# Substitutions at the interface of a minibinder and a DUF424 domain-containing protein

The target, a DUF424 domain-containing protein from Candidatus Woesearchaeota, has the sequence: MRLTKKELPGKRLLVTAIDAALAGRSFEEDDKVLDFSAGFFAGADATPDEIIAAVKLAHHAIVAGEKTIALVEEKIGLSSVKKIDGIPYAILVEA

The starting design is a minibinder of 65 residues: MRVLKSDEEEYRFNLSAARRILSALESGDLSEEILFIARSVGAVRFKSPESVRLWKKIDKILEQN

Predicted structure:
């Protein structure tokens, strides 16, 4: 799994966590595109524990891929998971 | 945190963010913060004419920075 994160002023954390197989790829279905083709999404290899710690602290997070979604669903829970071109993903924002 | 549940919520969030991001970039704010936000939020795109127009402008600025 790959993790890209950035801490912003005010202790705000932005997180992208994806299956490694998705890095460098783009997916399209109907009126939506899920685009991980930029080098920004290559990220760093991360353990399940590192992924969960980052997502729990995030003010905005994108999680995508079968393995990453299964992990986050198991450890944190997700009220909704969507798909683009068969790729499961979720967007989490501050309430 | 909450999960965005509907396509409409995702679209509204993305469009609102795109407008704010572009406004900041065009005013000269090229901080690492704004660039990171633009790249992160921009992973999800919509094909509506307004969304395409906004994100094309953002993408041009991102290519230069």
């Amino acid at each position: 799994m790959r993790l890209t994160k950035k801490e912003l002023p005010g202790k705000r954390l932005l997180v992208t966590a994806i299956d490694a197989a998705l890095a460098g790829r783009s997916f399209e279905e109907d009126d939506k595109v899920l685009d991980f083709s930029a080098g920004f999404f290559a990220g760093a290899d991360a353990t399940p524990d590192e992924i969960i710690a980052a997502v729990k602290l995030a003010h905005h997070a994108i999680v995508a891929g079968e393995k990453t979604i299964a992990l986050v669903e198991e450890k944190i829970g997700l009220s909704s998971v969507k798909k683009i071109d068969g790729i499961p993903y979720a967007i989490l924002v501050e309430a | 945190m909450r999960v965005l549940k509907s396509d409409e919520e995702e679209y509204r969030f993305n469009l609102s963010a795109a407008r704010r991001i572009l406004s900041a970039l065009e005013s000269g704010d090229l901080s690492e913060e704004i660039l990171f936000i633009a790249r992160s939020v921009g992973a999800v795109r919509f094909k509506s004419p307004e969304s395409v127009r906004l994100w094309k402008k953002i993408d041009k600025i991102l290519e230069q920075n």

The site consists largely of the target's strands and neighbouring loops. The binder's N-terminal segment forms backbone hydrogen bonds with target Ile91 and Val93, and its first helix presents acidic side chains to target Lys32 and Lys82. Its second helix lies across target Lys6, Leu8, Leu14 and Phe40. Binder residues 43 to 47 then pair with the target backbone at Asp35, Val33 and Asp31.

All structures and changes in binding described here come from computation, not measurement. Each step is compared with the baseline, the best design up to that point.

## 1. E10Y

Carrying E10Y, the binder is predicted to attach to the target less firmly. Glu10, in the binder's first helix, forms salt bridges with target Lys32 and Lys82 and a hydrogen bond with target Tyr89. Tyrosine preserves the packing and hydrogen bonds to the backbone of target Ile91, but gives up the original polar interactions. A carboxylate probably suits the neighbouring lysines better than a neutral ring. The starting design remains the baseline.

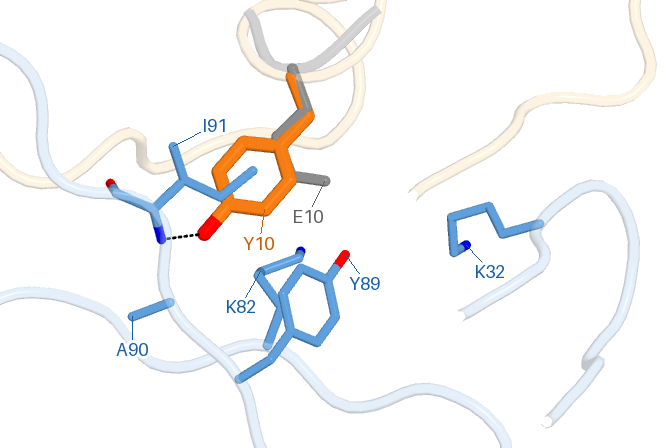
E10Y beside target Lys32, Lys82, Tyr89 and Ile91, with the old side chain in gray, the new one in orange and target residues in blue. In every panel, a dashed line is a polar contact in that particular model; a bond that most other predictions lack is treated as absent in the text.

## 2. E33D, R45E and F46Y

Together, E33D, R45E and F46Y give a worse predicted binder and are set aside. In the binder's second helix, Asp33 exchanges contact with target Pro9 for a salt bridge to target Lys6. On the binder's strand, Tyr46 rests against target Lys32 as phenylalanine does, while Glu45 keeps its backbone hydrogen bond but brings a negative charge near target Asp35. That repulsion is a plausible cause, although it is not tested alone.

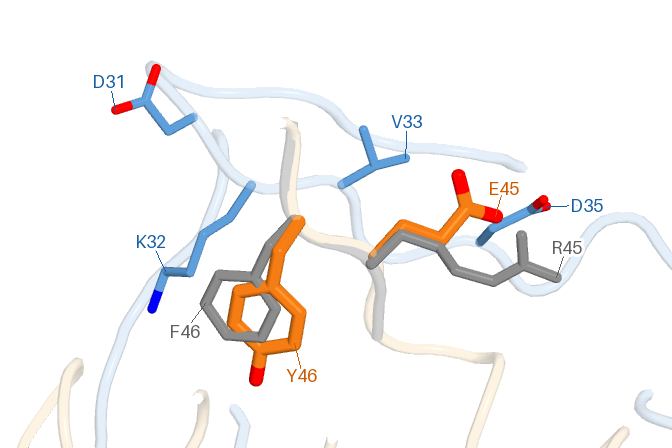
R45E and F46Y with target Asp31, Lys32, Val33 and Asp35.

## 3. A43G

A43G yields a binder computed to be equivalent to the baseline. At the end of the binder's second helix, Ala43 sets its methyl group against target Phe36 and Phe41. Glycine loses this packing but retains the backbone hydrogen bond to target Asp35, which suggests that the methyl group adds little on balance. Alanine is kept.

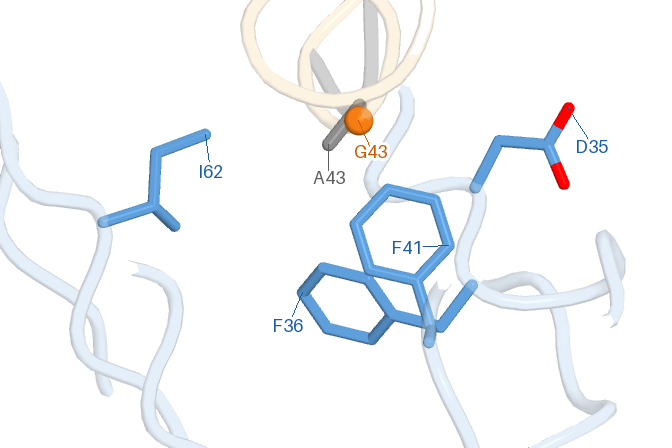
A43G with target Asp35, Phe36, Phe41 and Ile62.

## 4. E10W, R39E and V41A

If the binder undergoes E10W, R39E and V41A, the complex is expected to form far less readily. Binder Trp10 lies against target Lys82 and Tyr89 without the glutamate's salt bridges or hydrogen bond. In the binder's second helix, Glu39 still meets target Phe40, whereas Ala41 loses a marginal contact with target His60. The lost charge at position 10 echoes step 1, but all three substitutions may contribute, and none is retained.

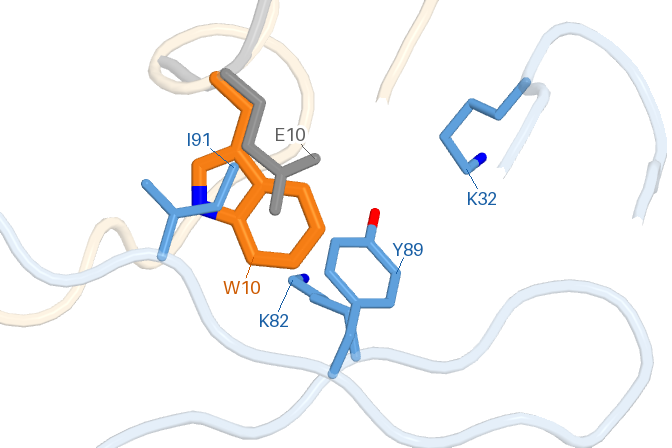
E10W with target Lys32, Lys82, Tyr89 and Ile91.

## 5. E32D

With E32D, the binder is predicted to attach about as firmly as before. Glu32, in the binder's second helix, forms a salt bridge with target Lys6, which the shorter aspartate scarcely reaches. This charge pair therefore appears dispensable. The baseline is unchanged.

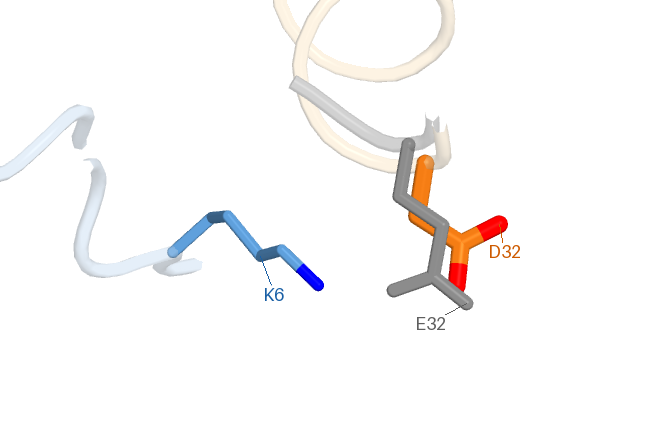
E32D beside target Lys6.

## 6. K5R

K5R brings no appreciable change in predicted binding and is not adopted. In the binder's N-terminal loop, either residue lies against target Ser80 and hydrogen bonds through its backbone to target Lys82. Neither contact obviously calls for one long, basic side chain over the other.

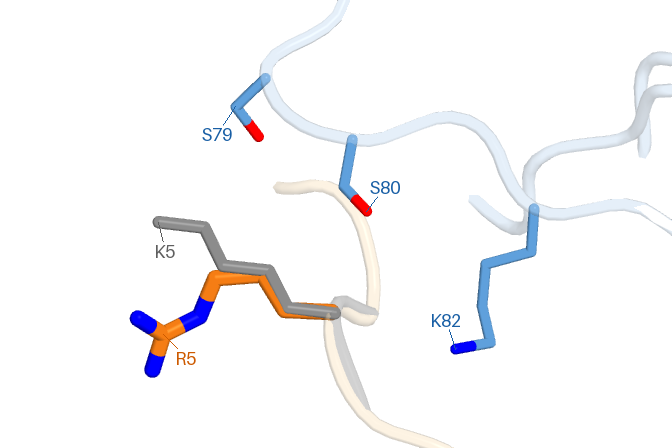
K5R with target Ser79, Ser80 and Lys82.

## 7. E33P

E33P, applied to the baseline, yields a tighter binder in the prediction. Binder Glu33 touches target Leu8 and Pro9, whereas proline sits against target Lys6 and Leu8. Along the same helix, binder Ile37 and Val41 gain contact with target His60, and binder Glu32 trades its salt bridge for simple packing. Proline is often well accommodated near the start of a helix, and its rigid ring may seat this one more favorably. E33P enters the baseline.

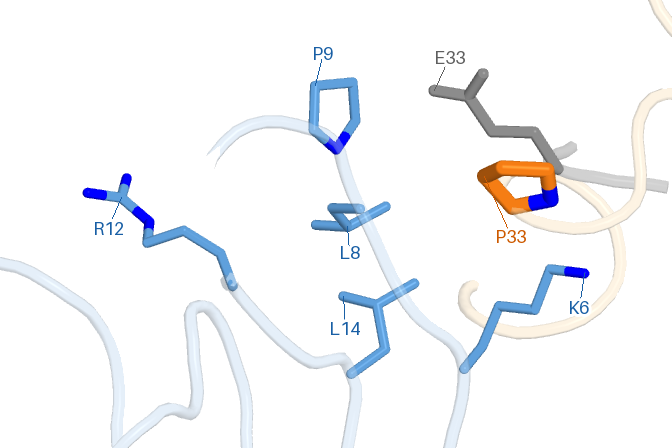
E33P with target Lys6, Leu8, Pro9, Arg12 and Leu14.

## 8. F13Y

After F13Y, the complex is expected to form less readily. Phe13, in the binder's first helix, contacts target His60 and Val93. Tyrosine keeps both and adds a hydrogen bond to the histidine, but binder Ile37 and Val41 lose their contact with it. The hydroxyl may cost more in neighbouring packing than its bond returns, and phenylalanine stays.

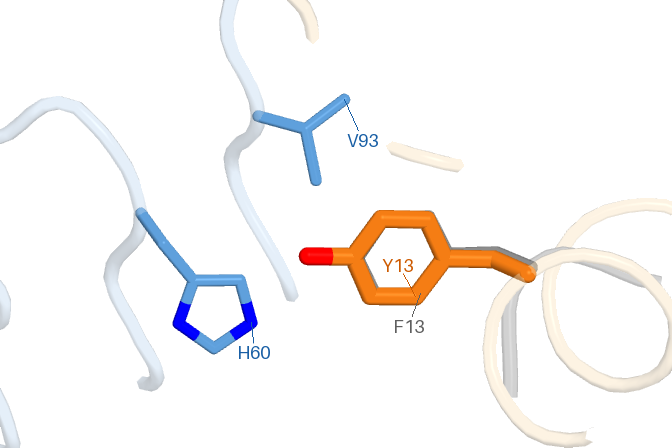
F13Y beside target His60 and Val93.

## 9. Y11F, P33E and F36N

Carrying Y11F, P33E and F36N, the binder is predicted to attach more firmly. Binder position 11 has no persistent target contact with either ring, and P33E restores the original glutamate against target Leu8 and Pro9. In the binder's second helix, Phe36 spans target Thr4, Lys5, Lys6, Leu14 and Phe40, of which asparagine retains only Lys6 and Phe40. Elsewhere, the backbone of binder Lys5 gains a hydrogen bond to target Ser80.

A small amide may suit this partly polar patch better than a bulky ring, but the contacts do not clearly explain the gain, and an indirect effect of Y11F is possible. All three substitutions are carried forward.

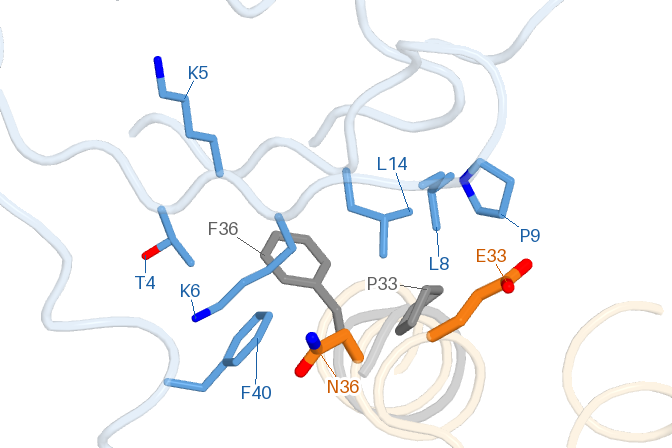
F36N and P33E with target Thr4, Lys5, Lys6, Leu8, Pro9, Leu14 and Phe40.

## 10. R2Y, S40N and K47Y

R2Y, S40N and K47Y make a worse predicted binder, leaving the baseline in place. Binder Tyr2 preserves the arginine's contacts, and binder Asn40 adds hydrogen bonds to target Val15, Thr16 and His60. In the loop after the binder's strand, Tyr47 replaces the salt bridge to target Glu28 with a hydrogen bond and loses the bond to the backbone of target Asp30. Removing a positive charge from this acidic region may outweigh the additions, although the effects cannot be separated.

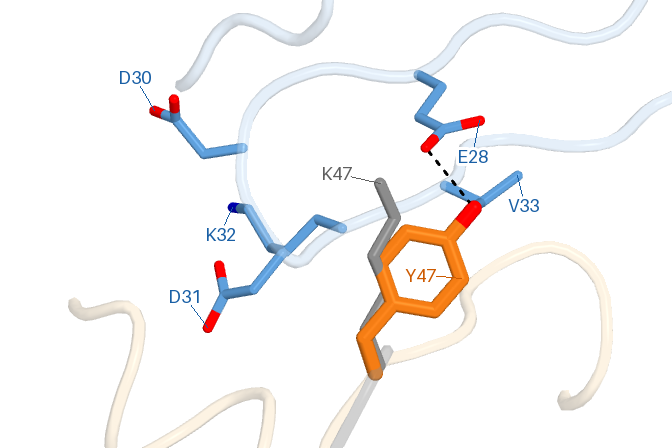
K47Y with target Glu28, Asp30, Asp31 and Val33.

## 11. F46Y

F46Y alone yields a binder modelled as comparable to the baseline, and it is not kept. Both rings lie against target Lys32, and the hydroxyl finds no bonding partner on the target. This points to E33D or R45E as the likelier source of the loss in step 2, though the baseline has since changed.

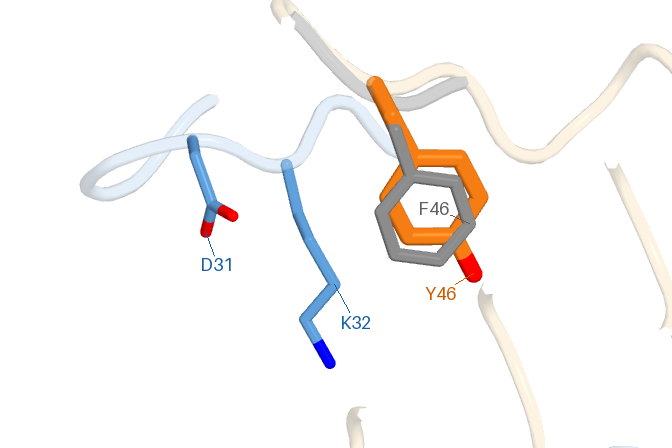
F46Y beside target Asp31 and Lys32.

## 12. E10V, N36S and R39S

If the binder undergoes E10V, N36S and R39S, the complex is predicted to form less readily. Binder Val10 touches target Lys82 and Ile91 but cannot make the salt bridge to target Lys32 or the hydrogen bond to target Tyr89. Binder Ser36 no longer reaches target Phe40, although binder Ser39 still does. Removal of the carboxylate is again a likely contributor, and the set is discarded.

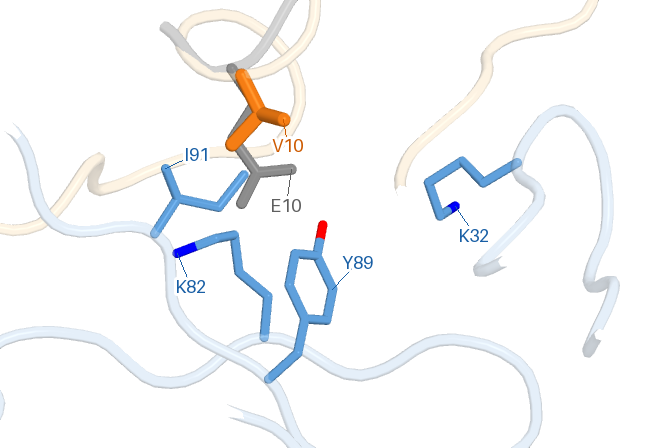
E10V with target Lys32, Lys82, Tyr89 and Ile91.

## 13. F13W, N36F and R39N

With F13W, N36F and R39N, the binder is expected to hold the target less firmly. Binder Trp13 and Asn39 keep their predecessors' partners, while binder Phe36 regains target Thr4, Lys5 and Leu14. Broader contact thus does not guarantee better predicted binding. The result fits a preference for asparagine over phenylalanine at position 36, but the accompanying substitutions could also be responsible. The baseline stands.

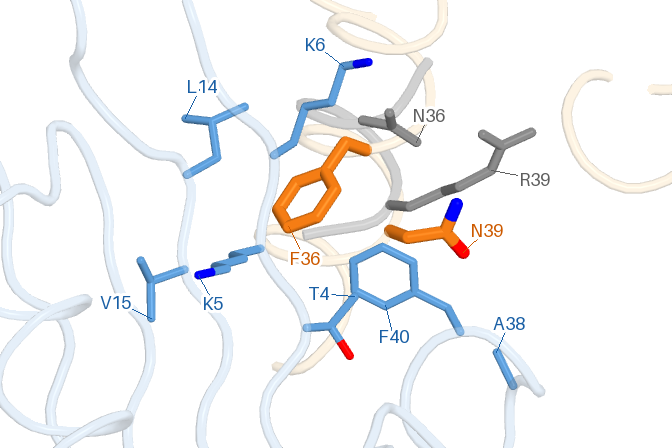
N36F and R39N with target Thr4, Lys5, Lys6, Leu14 and Phe40.

## 14. V3I, N36I and A43T

V3I, N36I and A43T produce a far worse predicted binder and are dropped. Each adds a contact: binder Ile3 with target Ser79, binder Ile36 with target Leu8, and binder Thr43 with target Ile62. These gains do not explain the loss. The branched, polar threonine may fit poorly beside target Phe36 and Phe41, or a hydrophobic residue may be unsuitable at binder position 36.

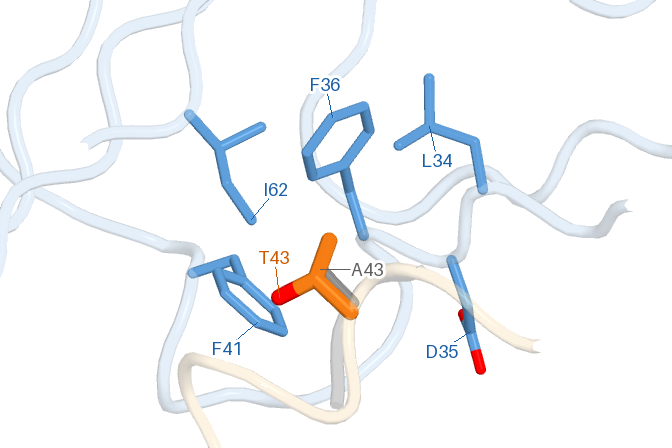
A43T with target Asp35, Phe36, Phe41 and Ile62.

## 15. V3I, D7T and I37T

Applied together, V3I, D7T and I37T yield a binder computed to be about equal to the baseline, which is retained. Binder Ile3 again reaches target Ser79. Binder Thr7 replaces a salt bridge to target Lys32 with a hydrogen bond, and binder Thr37 only grazes target Leu8 and Leu14. A renewed salt bridge between binder Glu10 and target Lys82 may compensate. The tolerance of V3I here makes it a less likely cause of the loss in step 14.

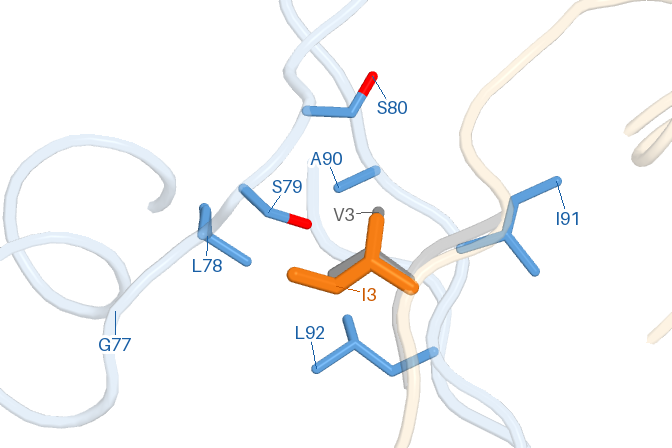
V3I with target Leu78, Ser79, Ser80 and Leu92.

## 16. R45H

Following R45H, the complex is expected to form less readily, so arginine stays. Histidine preserves the backbone hydrogen bond to target Val33 and adds packing against it, while binder Glu33 loses contact with target Leu8. The local contacts offer no clear explanation. Arginine's positive charge may complement nearby target Asp35, an inference that also fits R45E in step 2, although no salt bridge is seen.

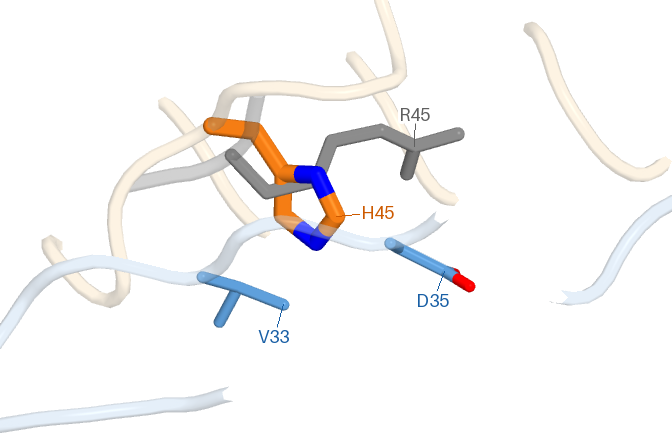
R45H beside target Val33 and Asp35.

## 17. M1V, F13V and I37L

Carrying M1V, F13V and I37L, the binder is predicted to attach with similar firmness. Binder Val1 keeps target Ala58, Leu92 and Val93 but loses target Glu94. Binder Val13 makes no sustained target contact, and binder Leu37 retains only target Leu14. Unless the effects offset one another, the lost packing seems to matter little, even that of the ring at position 13. The baseline does not change.

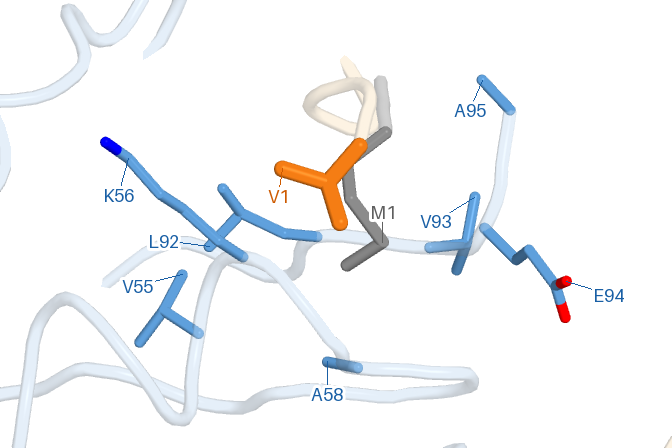
M1V with target Ala58, Leu92, Val93 and Glu94.

## 18. S6A, A43M and K47R

S6A, A43M and K47R give a much worse predicted binder and are not retained. Binder position 6 remains at the fringe of target Lys82, and binder Arg47 preserves the lysine's salt bridge and hydrogen bonds. Binder Met43 extends beyond the alanine's partners to target Thr16 and Ile62. As in step 14, a larger residue here may crowd the interface, though neither step isolates the effect.

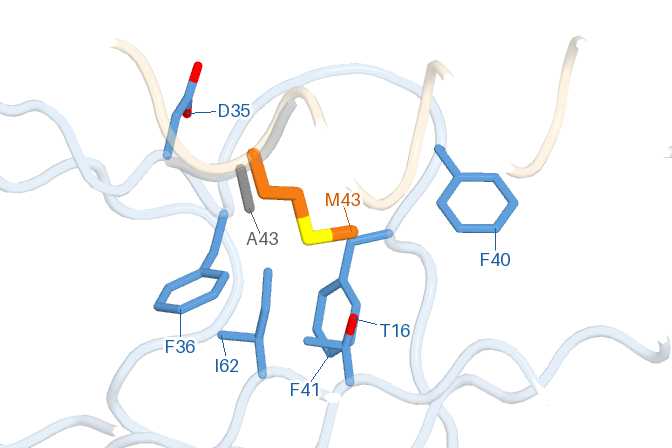
A43M with target Thr16, Asp35, Phe36, Phe41 and Ile62.

## The final design and the preferences of the target

The best design overall is that of step 9: MRVLKSDEEEFRFNLSAARRILSALESGDLSEEILNIARSVGAVRFKSPESVRLWKKIDKILEQN

It differs from the start only by Y11F and F36N, since E33P is reversed. Its predicted binding is far better than that of the starting design, and its interface is modelled with confidence.

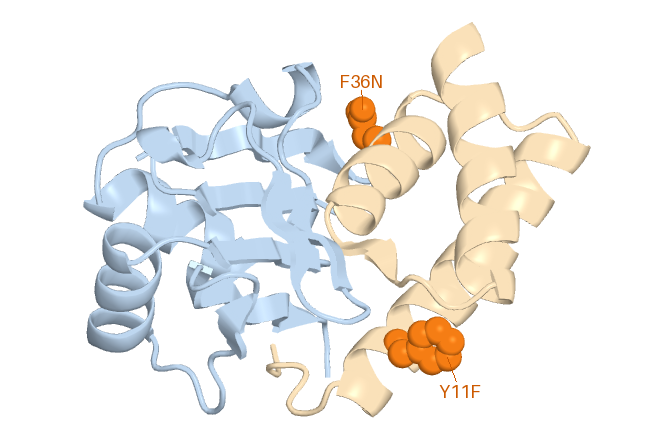
The final complex, with the target in pale blue, the binder in pale orange and the side chains that differ from the start as orange spheres.

The predictions favor a binder that pairs its backbone with two stretches of the target: through positions 2 and 4 with target Val93 and Ile91, and through positions 43, 45 and 47 with target Asp35, Val33 and Asp31. Around this framework they favor complementary charges. Single substitutions support glutamate at binder position 10, facing target Lys32, Lys82 and Tyr89, and arginine at binder position 45. Less direct evidence supports a basic residue at position 47, near target Glu28.

Combined substitutions suggest asparagine at binder position 36, accompanied by phenylalanine at 11, and a residue no larger than alanine at 43. Proline at 33 improves the starting design but is untested alongside Asn36. Binder positions 5, 32 and 46 accept conservative changes, and 1, 3, 7, 13 and 37 tolerate some variation in combination. The predictions argue against removing the charges at 10 and 45, placing tyrosine at 13 and, more tentatively, enlarging 43 or making 36 hydrophobic, even when doing so adds contacts.